Designing a minibinder against a bacterial ketosteroid isomerase-related protein

The chemical problem at this site is that greasy and charged side chains sit close together on a surface built from strand, helix and loop. A binder has to cover nonpolar groups without stripping water from polar ones that it cannot pair up. The target is a bacterial ketosteroid isomerase-related protein, possibly just one domain of it, and the binder is a helical miniprotein of 74 residues. Every structure and binding outcome here is computed, and nothing has been measured.

Target sequence: MKSAAQEILESANAEMAAGNPEGFLAYCTDDIRWEMVGDTLLVGKAAVLAWAKRTYAVAPPQFTADLWIVEHDWLAVHGEITVQDPERGPVHSKYCDLWRIRDGKLAELRAFAIEVA

Starting binder: SRYEAALKAALKYKGSPFKANRELVRFLSRLLEKGEISEEKYHELFEMVDAFFPDYDGEGLEEFLEELKEVIEE

This is the structural model for those sequences.
């Protein structure tokens, strides 16, 4: 049986996969913290939206989730993601995302992504 | 000044809008994490950066960085 945390993130991710980052952000807190570990931190919905529109300008991301771990208000998801880069074509990565849920919404992301051949 | 290194990093990428944008966003995030700017100021500065780069053609980056610095120091 899926946890409530997993259901929230699956619903949000379906919006992003459909090319609707605004729909994803409806599942987030206003003060969402979006850390791309080793890269940068985005704070607030406007910052995340601008980043998503730029990063996914060619096509929505295609991603899978093959492992889910839930502990209290934290959620870890492992999977694979492909992003269509306008210069490089498809860029494939393995990822592990740590999410924190607050008041039924996505409040924090710590994203670890590694490009693979 | 304490901001010179970050602004210099953005200038290194004058020919790469994506990398220059990324360096400035990283700089704003560091300011916020250190408590040097409020969340309200962070959003104001982020909006300036986000508005500048879509039309950026390699010109005006130095002038933009001066404007950004002035807003940071308000």
């Amino acid at each position: 049986m899926k946890s409530a945390a997993q259901e929230i993130l699956e619903s949000a991710n379906a919006e992003m996969a459909a090319g609707n980052p605004e729909g994803f952000l409806a599942y987030c807190t206003d003060d969402i913290r979006w850390e791309m570990v080793g890269d940068t931190l985005l704070v607030g919905k406007a910052a995340v939206l601008a980043w998503a529109k730029r990063t996914y300008a060619v096509a929505p991301p295609q991603f899978t989730a093959d492992l889910w771990i839930v502990e209290h208000d934290w959620l870890a998801v492992h999977g694979e993601i492909t992003v269509q880069d306008p210069e490089r074509g498809p860029v494939h990565s393995k990822y592990c995302d740590l999410w924190r849920i607050r008041d039924g919404k996505l409040a924090e992301l710590r994203a670890f992504a590694i490009e693979v051949a | 000044s304490r901001y010179e290194a970050a602004l210099k990093a953005a200038l290194k990428y004058k020919g790469s809008p994506f990398k220059a944008n990324r360096e400035l966003v990283r700089f704003l995030s560091r300011l916020l994490e250190k408590g040097e700017i409020s969340e309200e100021k962070y959003h104001e500065l982020f909006e300036m950066v986000d508005a500048f780069f879509p039309d950026y053609d390699g010109e005006g980056l130095e002038e933009f960085l001066e404007e950004l610095k002035e807003v940071i120091e308000e």

The starting binder has no reliably predicted placement on the target. Each mutant is made from, and compared with, the best design so far, which I call the parent sequence.

The first mutant combines H43→Q and F46→W in the binder's third helix, and it is predicted to bind worse. One substitution replaces a ring with an amide and the other enlarges an aromatic side chain. Neither version settles into a dependable position, so there are no contacts to explain the difference. Both substitutions are dropped.

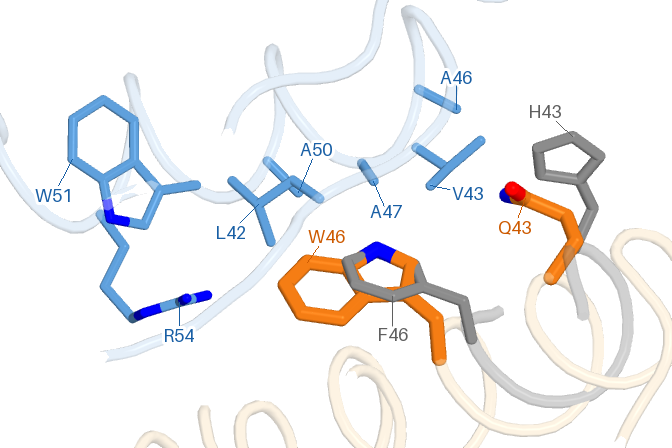
Binder H43→Q and F46→W near target V43, A47, A50 and W51, with old side chains gray, new ones orange and target residues blue. These views use one predicted model apiece and draw its polar contacts as dashes; only those that persist from model to model count as bonds in the text.

F18→I with P54→D is predicted to bind far better, and the binder now has a defined placement. I18, in its second helix, rests against the target's loop residue P86, while D54, in its third, forms a salt bridge with target R54. Replacing proline may also suit the helix, though the two substitutions cannot be credited separately. This becomes the parent sequence.

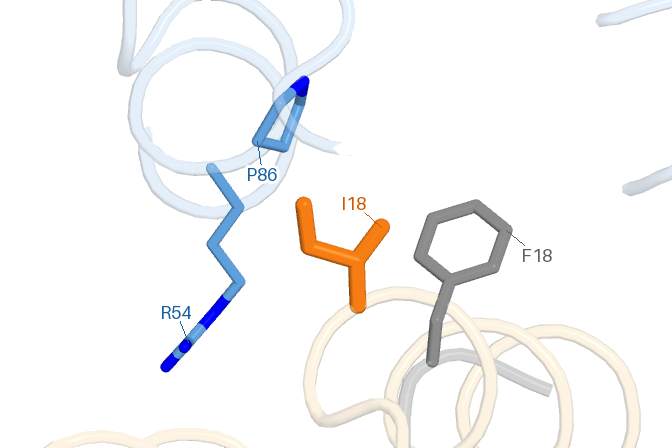
Binder F18→I with target R54 and P86.

On its own, D50→T is predicted to be very damaging. The binder's D50 holds target R54 through both a salt bridge and a backbone hydrogen bond, whereas threonine only grazes A50 and R54. A new hydrogen bond from binder S29 to target T40 does not make up for it. The likely lesson is that the arginine needs a negative partner here, so D50 stays.

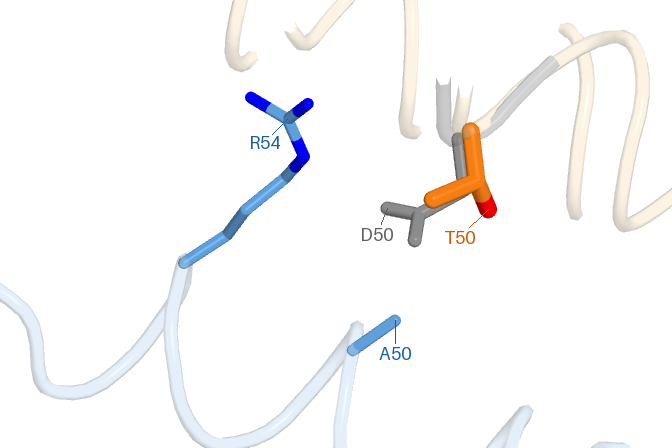
Binder D50→T beside target A50 and R54.

The F46→L mutant is predicted to bind much worse. In the binder's third helix, F46 lies across A47 and A50 of the target helix, and the shorter, branched leucine hardly reaches A47. Binder E39 also loses its salt bridge to target R33, although binder R22 gains one to target D39. Leucine may have the wrong shape for this patch, and it is not kept.

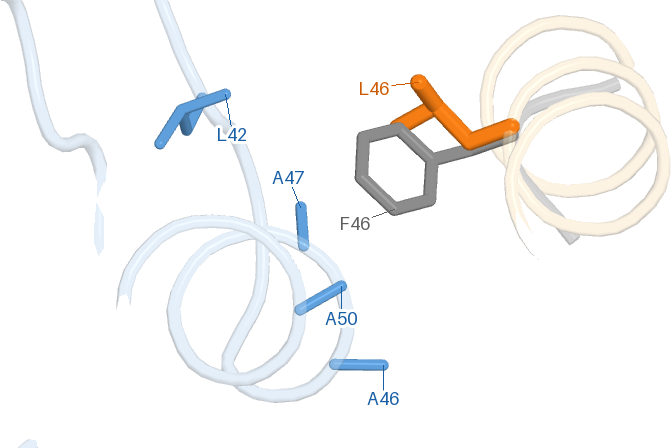
Binder F46→L facing target L42, A47 and A50.

Pairing V25→N with D50→Y is predicted to be severely harmful, and the binder no longer docks convincingly. Binder V25 makes only glancing contact with target T40 and L42 in the parent sequence, while D50 supplies the charge opposite target R54. Losing that charge is a plausible cause, but a polar asparagine at 25 could contribute. Neither is retained.

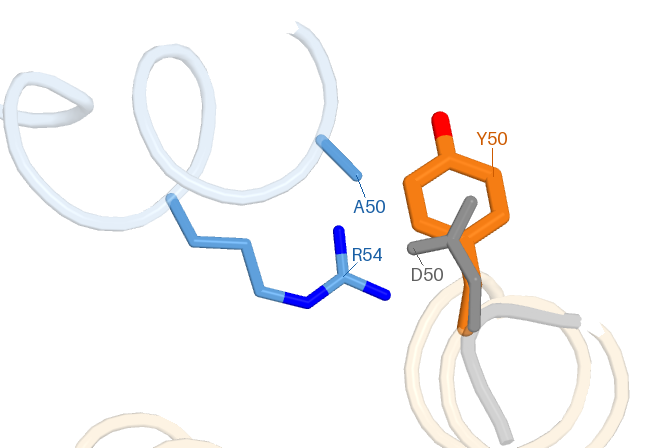
Binder D50→Y with target A50 and R54.

With R26→F and E33→A, both in the second helix, the binder is predicted to bind far worse. Its R26 normally forms a salt bridge with target D39, and its E33 leans on target L41. The mutant removes both charges and has no trustworthy placement, which leaves the responsible substitution unclear. The parent sequence stands.

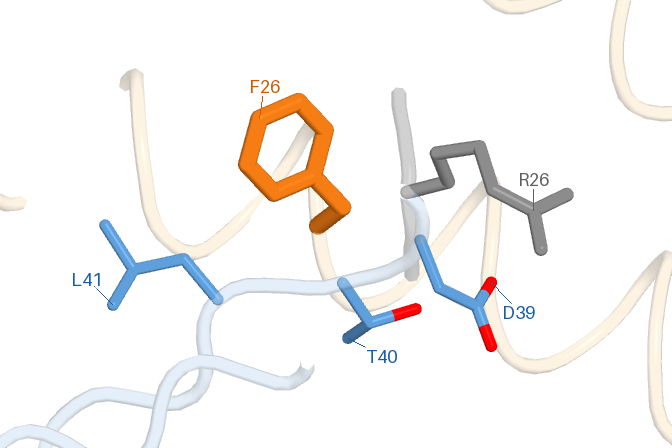
Binder R26→F near target D39, T40 and L41.

Y42→W plus D50→R is predicted to be strongly damaging. Binder Y42 touches target V43 and hydrogen-bonds to its backbone. Tryptophan spreads over target L42, V43 and A47 but lacks that bond. Meanwhile, arginine at binder position 50 gives up the salt bridge and brings a positive charge near target R54, which is probably unfavorable. Binder I18 and L32 also lose their contacts, and the pair is discarded.

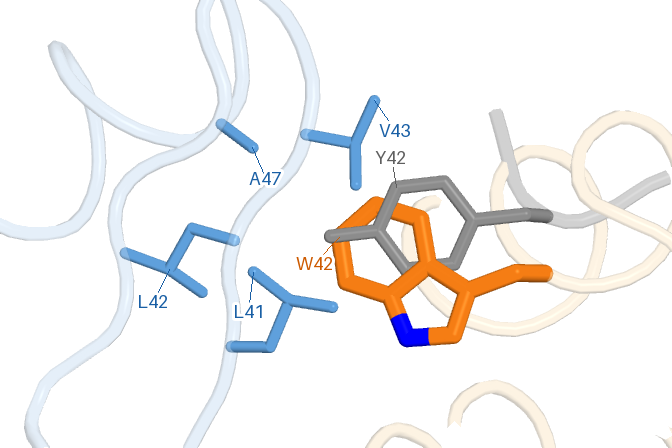
Binder Y42→W with target L42, V43 and A47.

A mutant carrying K19→Q and H43→Y is predicted to bind much worse. Binder position 19 just brushes target E87 as either lysine or glutamine, and position 43 sits against target V43 as either histidine or tyrosine. Removing a positive charge near E87 might matter, but the contacts do not explain a loss this large. Both are left behind.

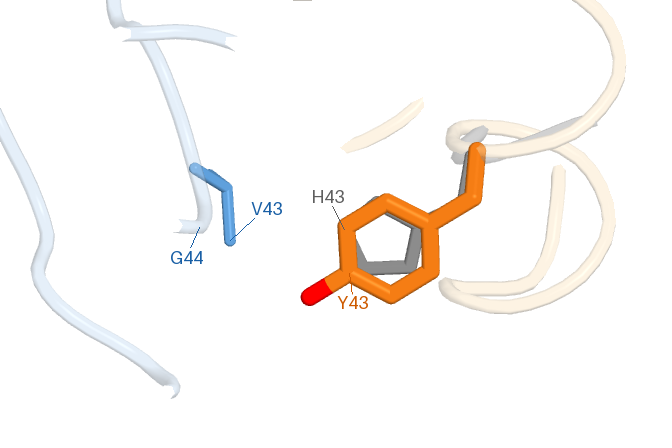
Binder H43→Y beside target V43 and G44.

The single substitution N21→F is predicted to be advantageous. Asparagine in the binder's second helix touches only target R54, while phenylalanine covers A50, W51 and R54. A flat nonpolar ring should suit a patch made of a methyl group, an indole and the stem of an arginine. Nearby, binder I18 gains contact with target R54 and E87, and binder R22 with target W51. F21 joins the parent sequence.

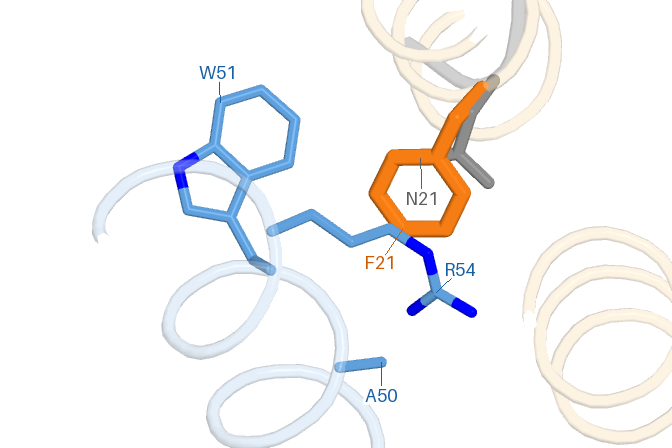
Binder N21→F against target A50, W51 and R54.

Y42→E is predicted to be very harmful. The binder's tyrosine provides both nonpolar contact and a backbone hydrogen bond at target V43, and glutamate makes no lasting contact at all. The effect spreads, as binder S29 loses its hydrogen bond to the backbone of target L41 and binder L32 leaves V43. The ring apparently helps seat the binder along this strand, so Y42 remains.

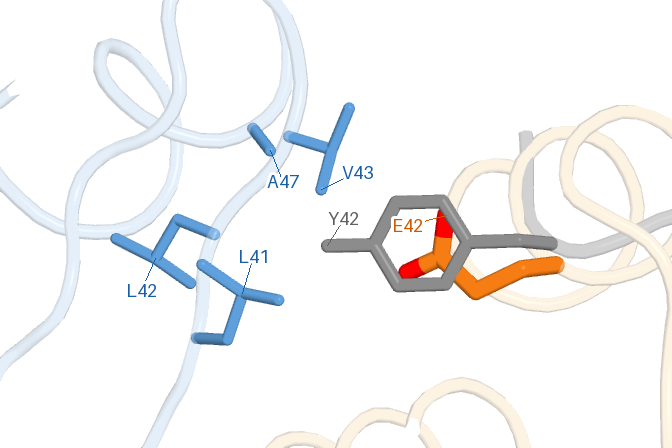
Binder Y42→E near target L41, L42, V43 and A47.

Together, F21→Y and R26→N are predicted to bind far worse than the parent sequence. Binder Y21 still meets target W51 and R54 but no longer A50. Binder N26 trades the salt bridge with target D39 for hydrogen bonds to D39 and T40, and binder D50 loses its hold on target A50 and K53. The added hydroxyl may fit the nonpolar patch poorly, though its effect is not isolated. Neither substitution is adopted.

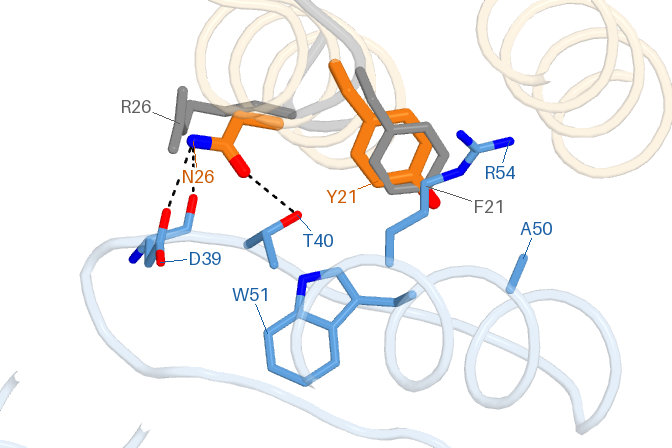
Binder F21→Y and R26→N with target D39, T40, A50, W51 and R54.

The combination of E23→H and F46→M is predicted to be helpful. Binder position 23 has no persistent target contact before or after. M46 touches only target A47, where phenylalanine also reached L42 and A50, and binder Y42 now meets A47 too. Flexible, unbranched methionine may allow a fit that leucine does not, or removing the charge at 23 may help indirectly. The contacts cannot decide this, and both enter the parent sequence.

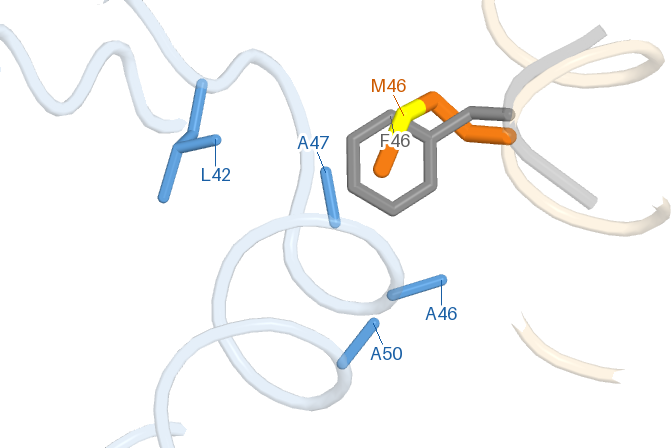
Binder F46→M with target L42, A47 and A50.

For F53→D with D54→E, the prediction is worse binding. The binder's new D53 forms a salt bridge with target R54, which phenylalanine only skimmed. However, binder D54 bridges to both K53 and R54 of the target, and the longer glutamate merely grazes K53. Binder R22 and V25 also come away from target W51. Placement of the acid seems to matter more than added charge, and the pair is rejected.

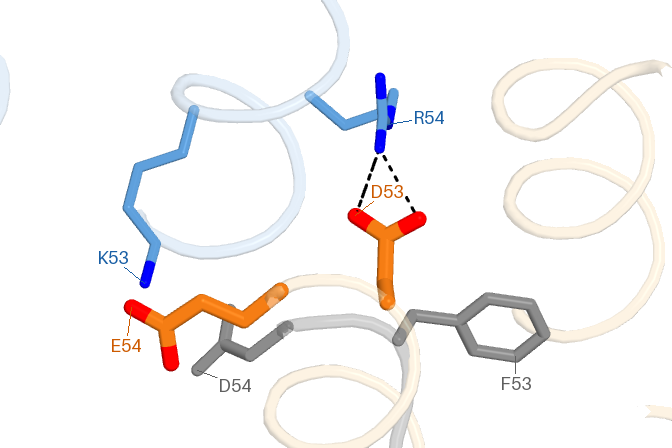
Binder F53→D and D54→E opposite target K53 and R54.

R26→Y with E39→D is predicted to be tolerated, with about the same binding. Binder Y26 lies against target D39 in place of the salt bridge, and the shortened acid at binder position 39 no longer reaches target R33. Binder S29 also loses its backbone hydrogen bond to target L41. These polar contacts therefore look dispensable in this setting, but with no gain the parent sequence is unchanged.

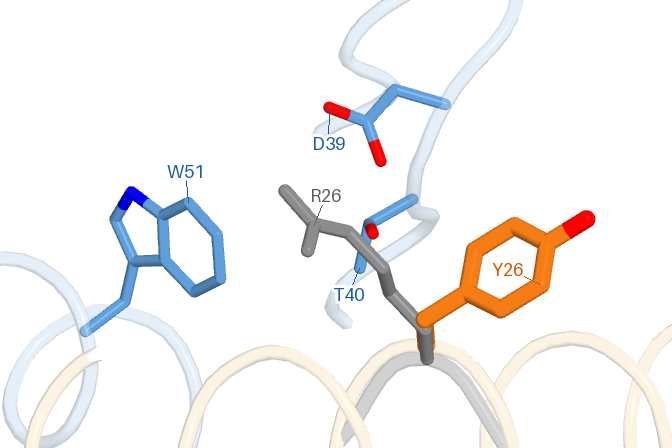
Binder R26→Y near target D39, T40 and W51.

Making Y42→W and H43→Y together is predicted to be harmless, though no improvement. This time binder W42 keeps the hydrogen bond to the backbone of target V43 while covering L42, V43 and A47, and binder Y43 touches V43 as histidine does. That suggests the earlier losses with these substitutions owe more to their partners, D50→R and K19→Q, although the parent sequence has changed since. They are not carried forward.

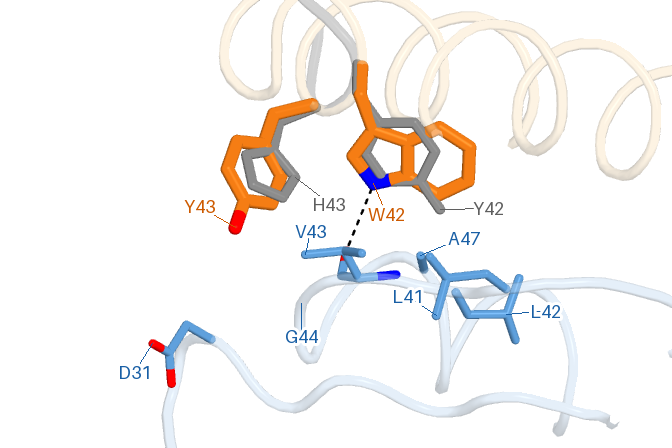
Binder Y42→W and H43→Y around target L42, V43 and A47.

The mutant with D50→N and F53→Y is predicted to bind worse. Binder N50 preserves aspartate's shape, its contact with target A50 and hydrogen bonding to R54, but cannot form the salt bridges with K53 and R54. Binder position 53 remains at the fringe of target R54 with either ring. Lost charge is the likelier explanation, and both are set aside.

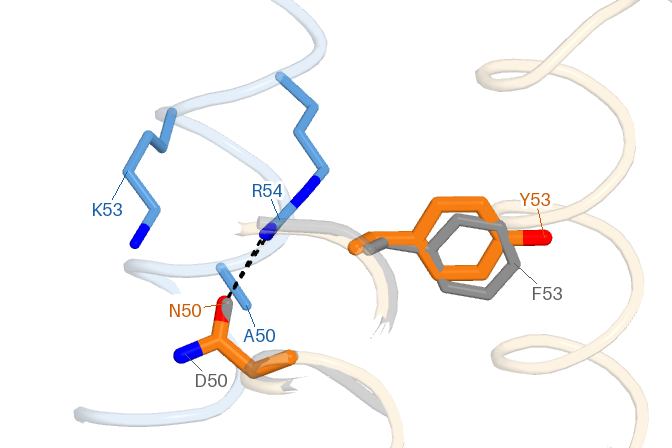
Binder D50→N and F53→Y with target A50, K53 and R54.

Combining I18→K and F21→Y is predicted to be highly damaging. Binder K18 finds a salt bridge with target D85 but gives up isoleucine's contacts with R54 and E87. Y21 touches only target R54, and binder R22 loses target W51 and T55. Both mutants containing Y21 lose its contact with A50, which hints that the hydroxyl disturbs this cluster, though lysine may share the blame. I18 and F21 stay.

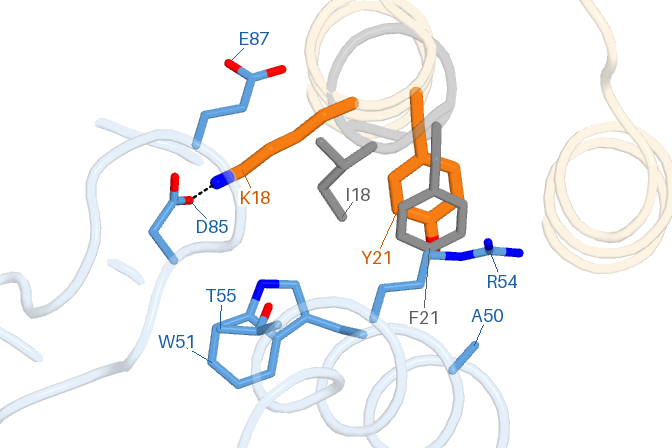
Binder I18→K and F21→Y among target A50, W51, R54, D85 and E87.

Y42→Q alongside D50→L is predicted to bind much worse. Binder Q42 hydrogen-bonds to the backbone of target L41 and V43 but lacks the ring's contact with V43 and A47. Binder L50 still touches target A50 while losing the bonds to K53 and R54. Each substitution preserves only part of the original residue's job, which probably explains the drop. Neither is kept.

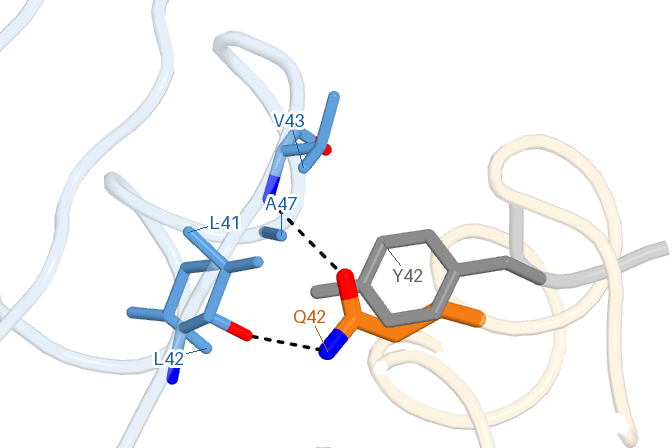
Binder Y42→Q with target L41, V43 and A47.

The pair F21→D and S29→Y is predicted to be severely harmful, leaving no credible bound arrangement. Aspartate puts a charge where the binder's ring covered target A50 and W51. Tyrosine adds bulk where the binder's small serine sits against target L41 and bonds to its backbone. Either could disrupt the fit, and both are dropped.

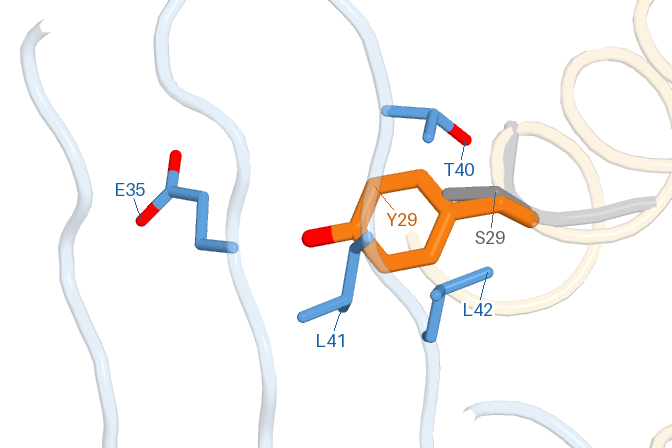
Binder S29→Y, overlaid on the parent sequence's pose, near target T40, L41 and L42.

The best design overall carries F18→I, N21→F, E23→H, F46→M and P54→D. It is predicted to bind far better than the starting binder, with a confidently modelled interface.

Final binder: SRYEAALKAALKYKGSPIKAFRHLVRFLSRLLEKGEISEEKYHELMEMVDAFFDDYDGEGLEEFLEELKEVIEE

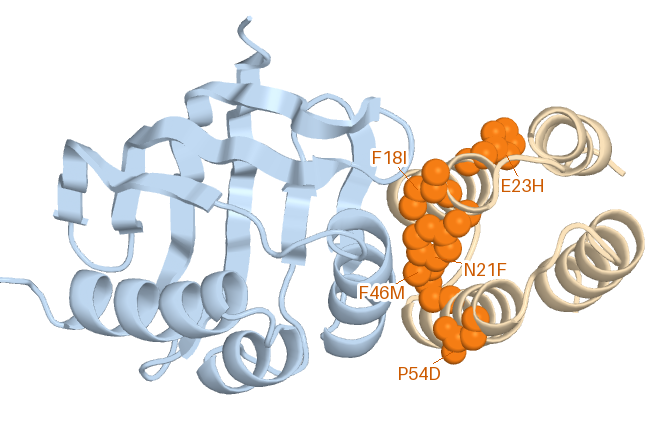
The final complex, with the target pale blue, the binder pale orange and side chains that differ from the start as orange spheres.

On the target's helix, the predictions favor nonpolar cover with well-placed acids beside it. Phenylalanine at binder position 21 covers target A50, W51 and R54, supported by binder I18, R22 and V25. Aspartates at binder positions 50 and 54 pair with target K53 and R54, with the clearest evidence for 50. Along the target's strand, the predictions favor an aromatic hydrogen-bond donor at binder position 42, tyrosine or tryptophan, against V43 and its backbone. Binder position 46, facing target A47, works with methionine or phenylalanine but poorly with leucine.

The binder's salt bridges to target R33 and D39 appear more negotiable. The changes to avoid, on these predictions, are removing the charge at binder position 50 and replacing the ring at 42 with a flexible polar side chain. Polar groups at 21, a longer acid at 54, bulk at 29 and loss of K19 also look risky, although each appears here only alongside another substitution or, for asparagine at 21, in an earlier parent sequence.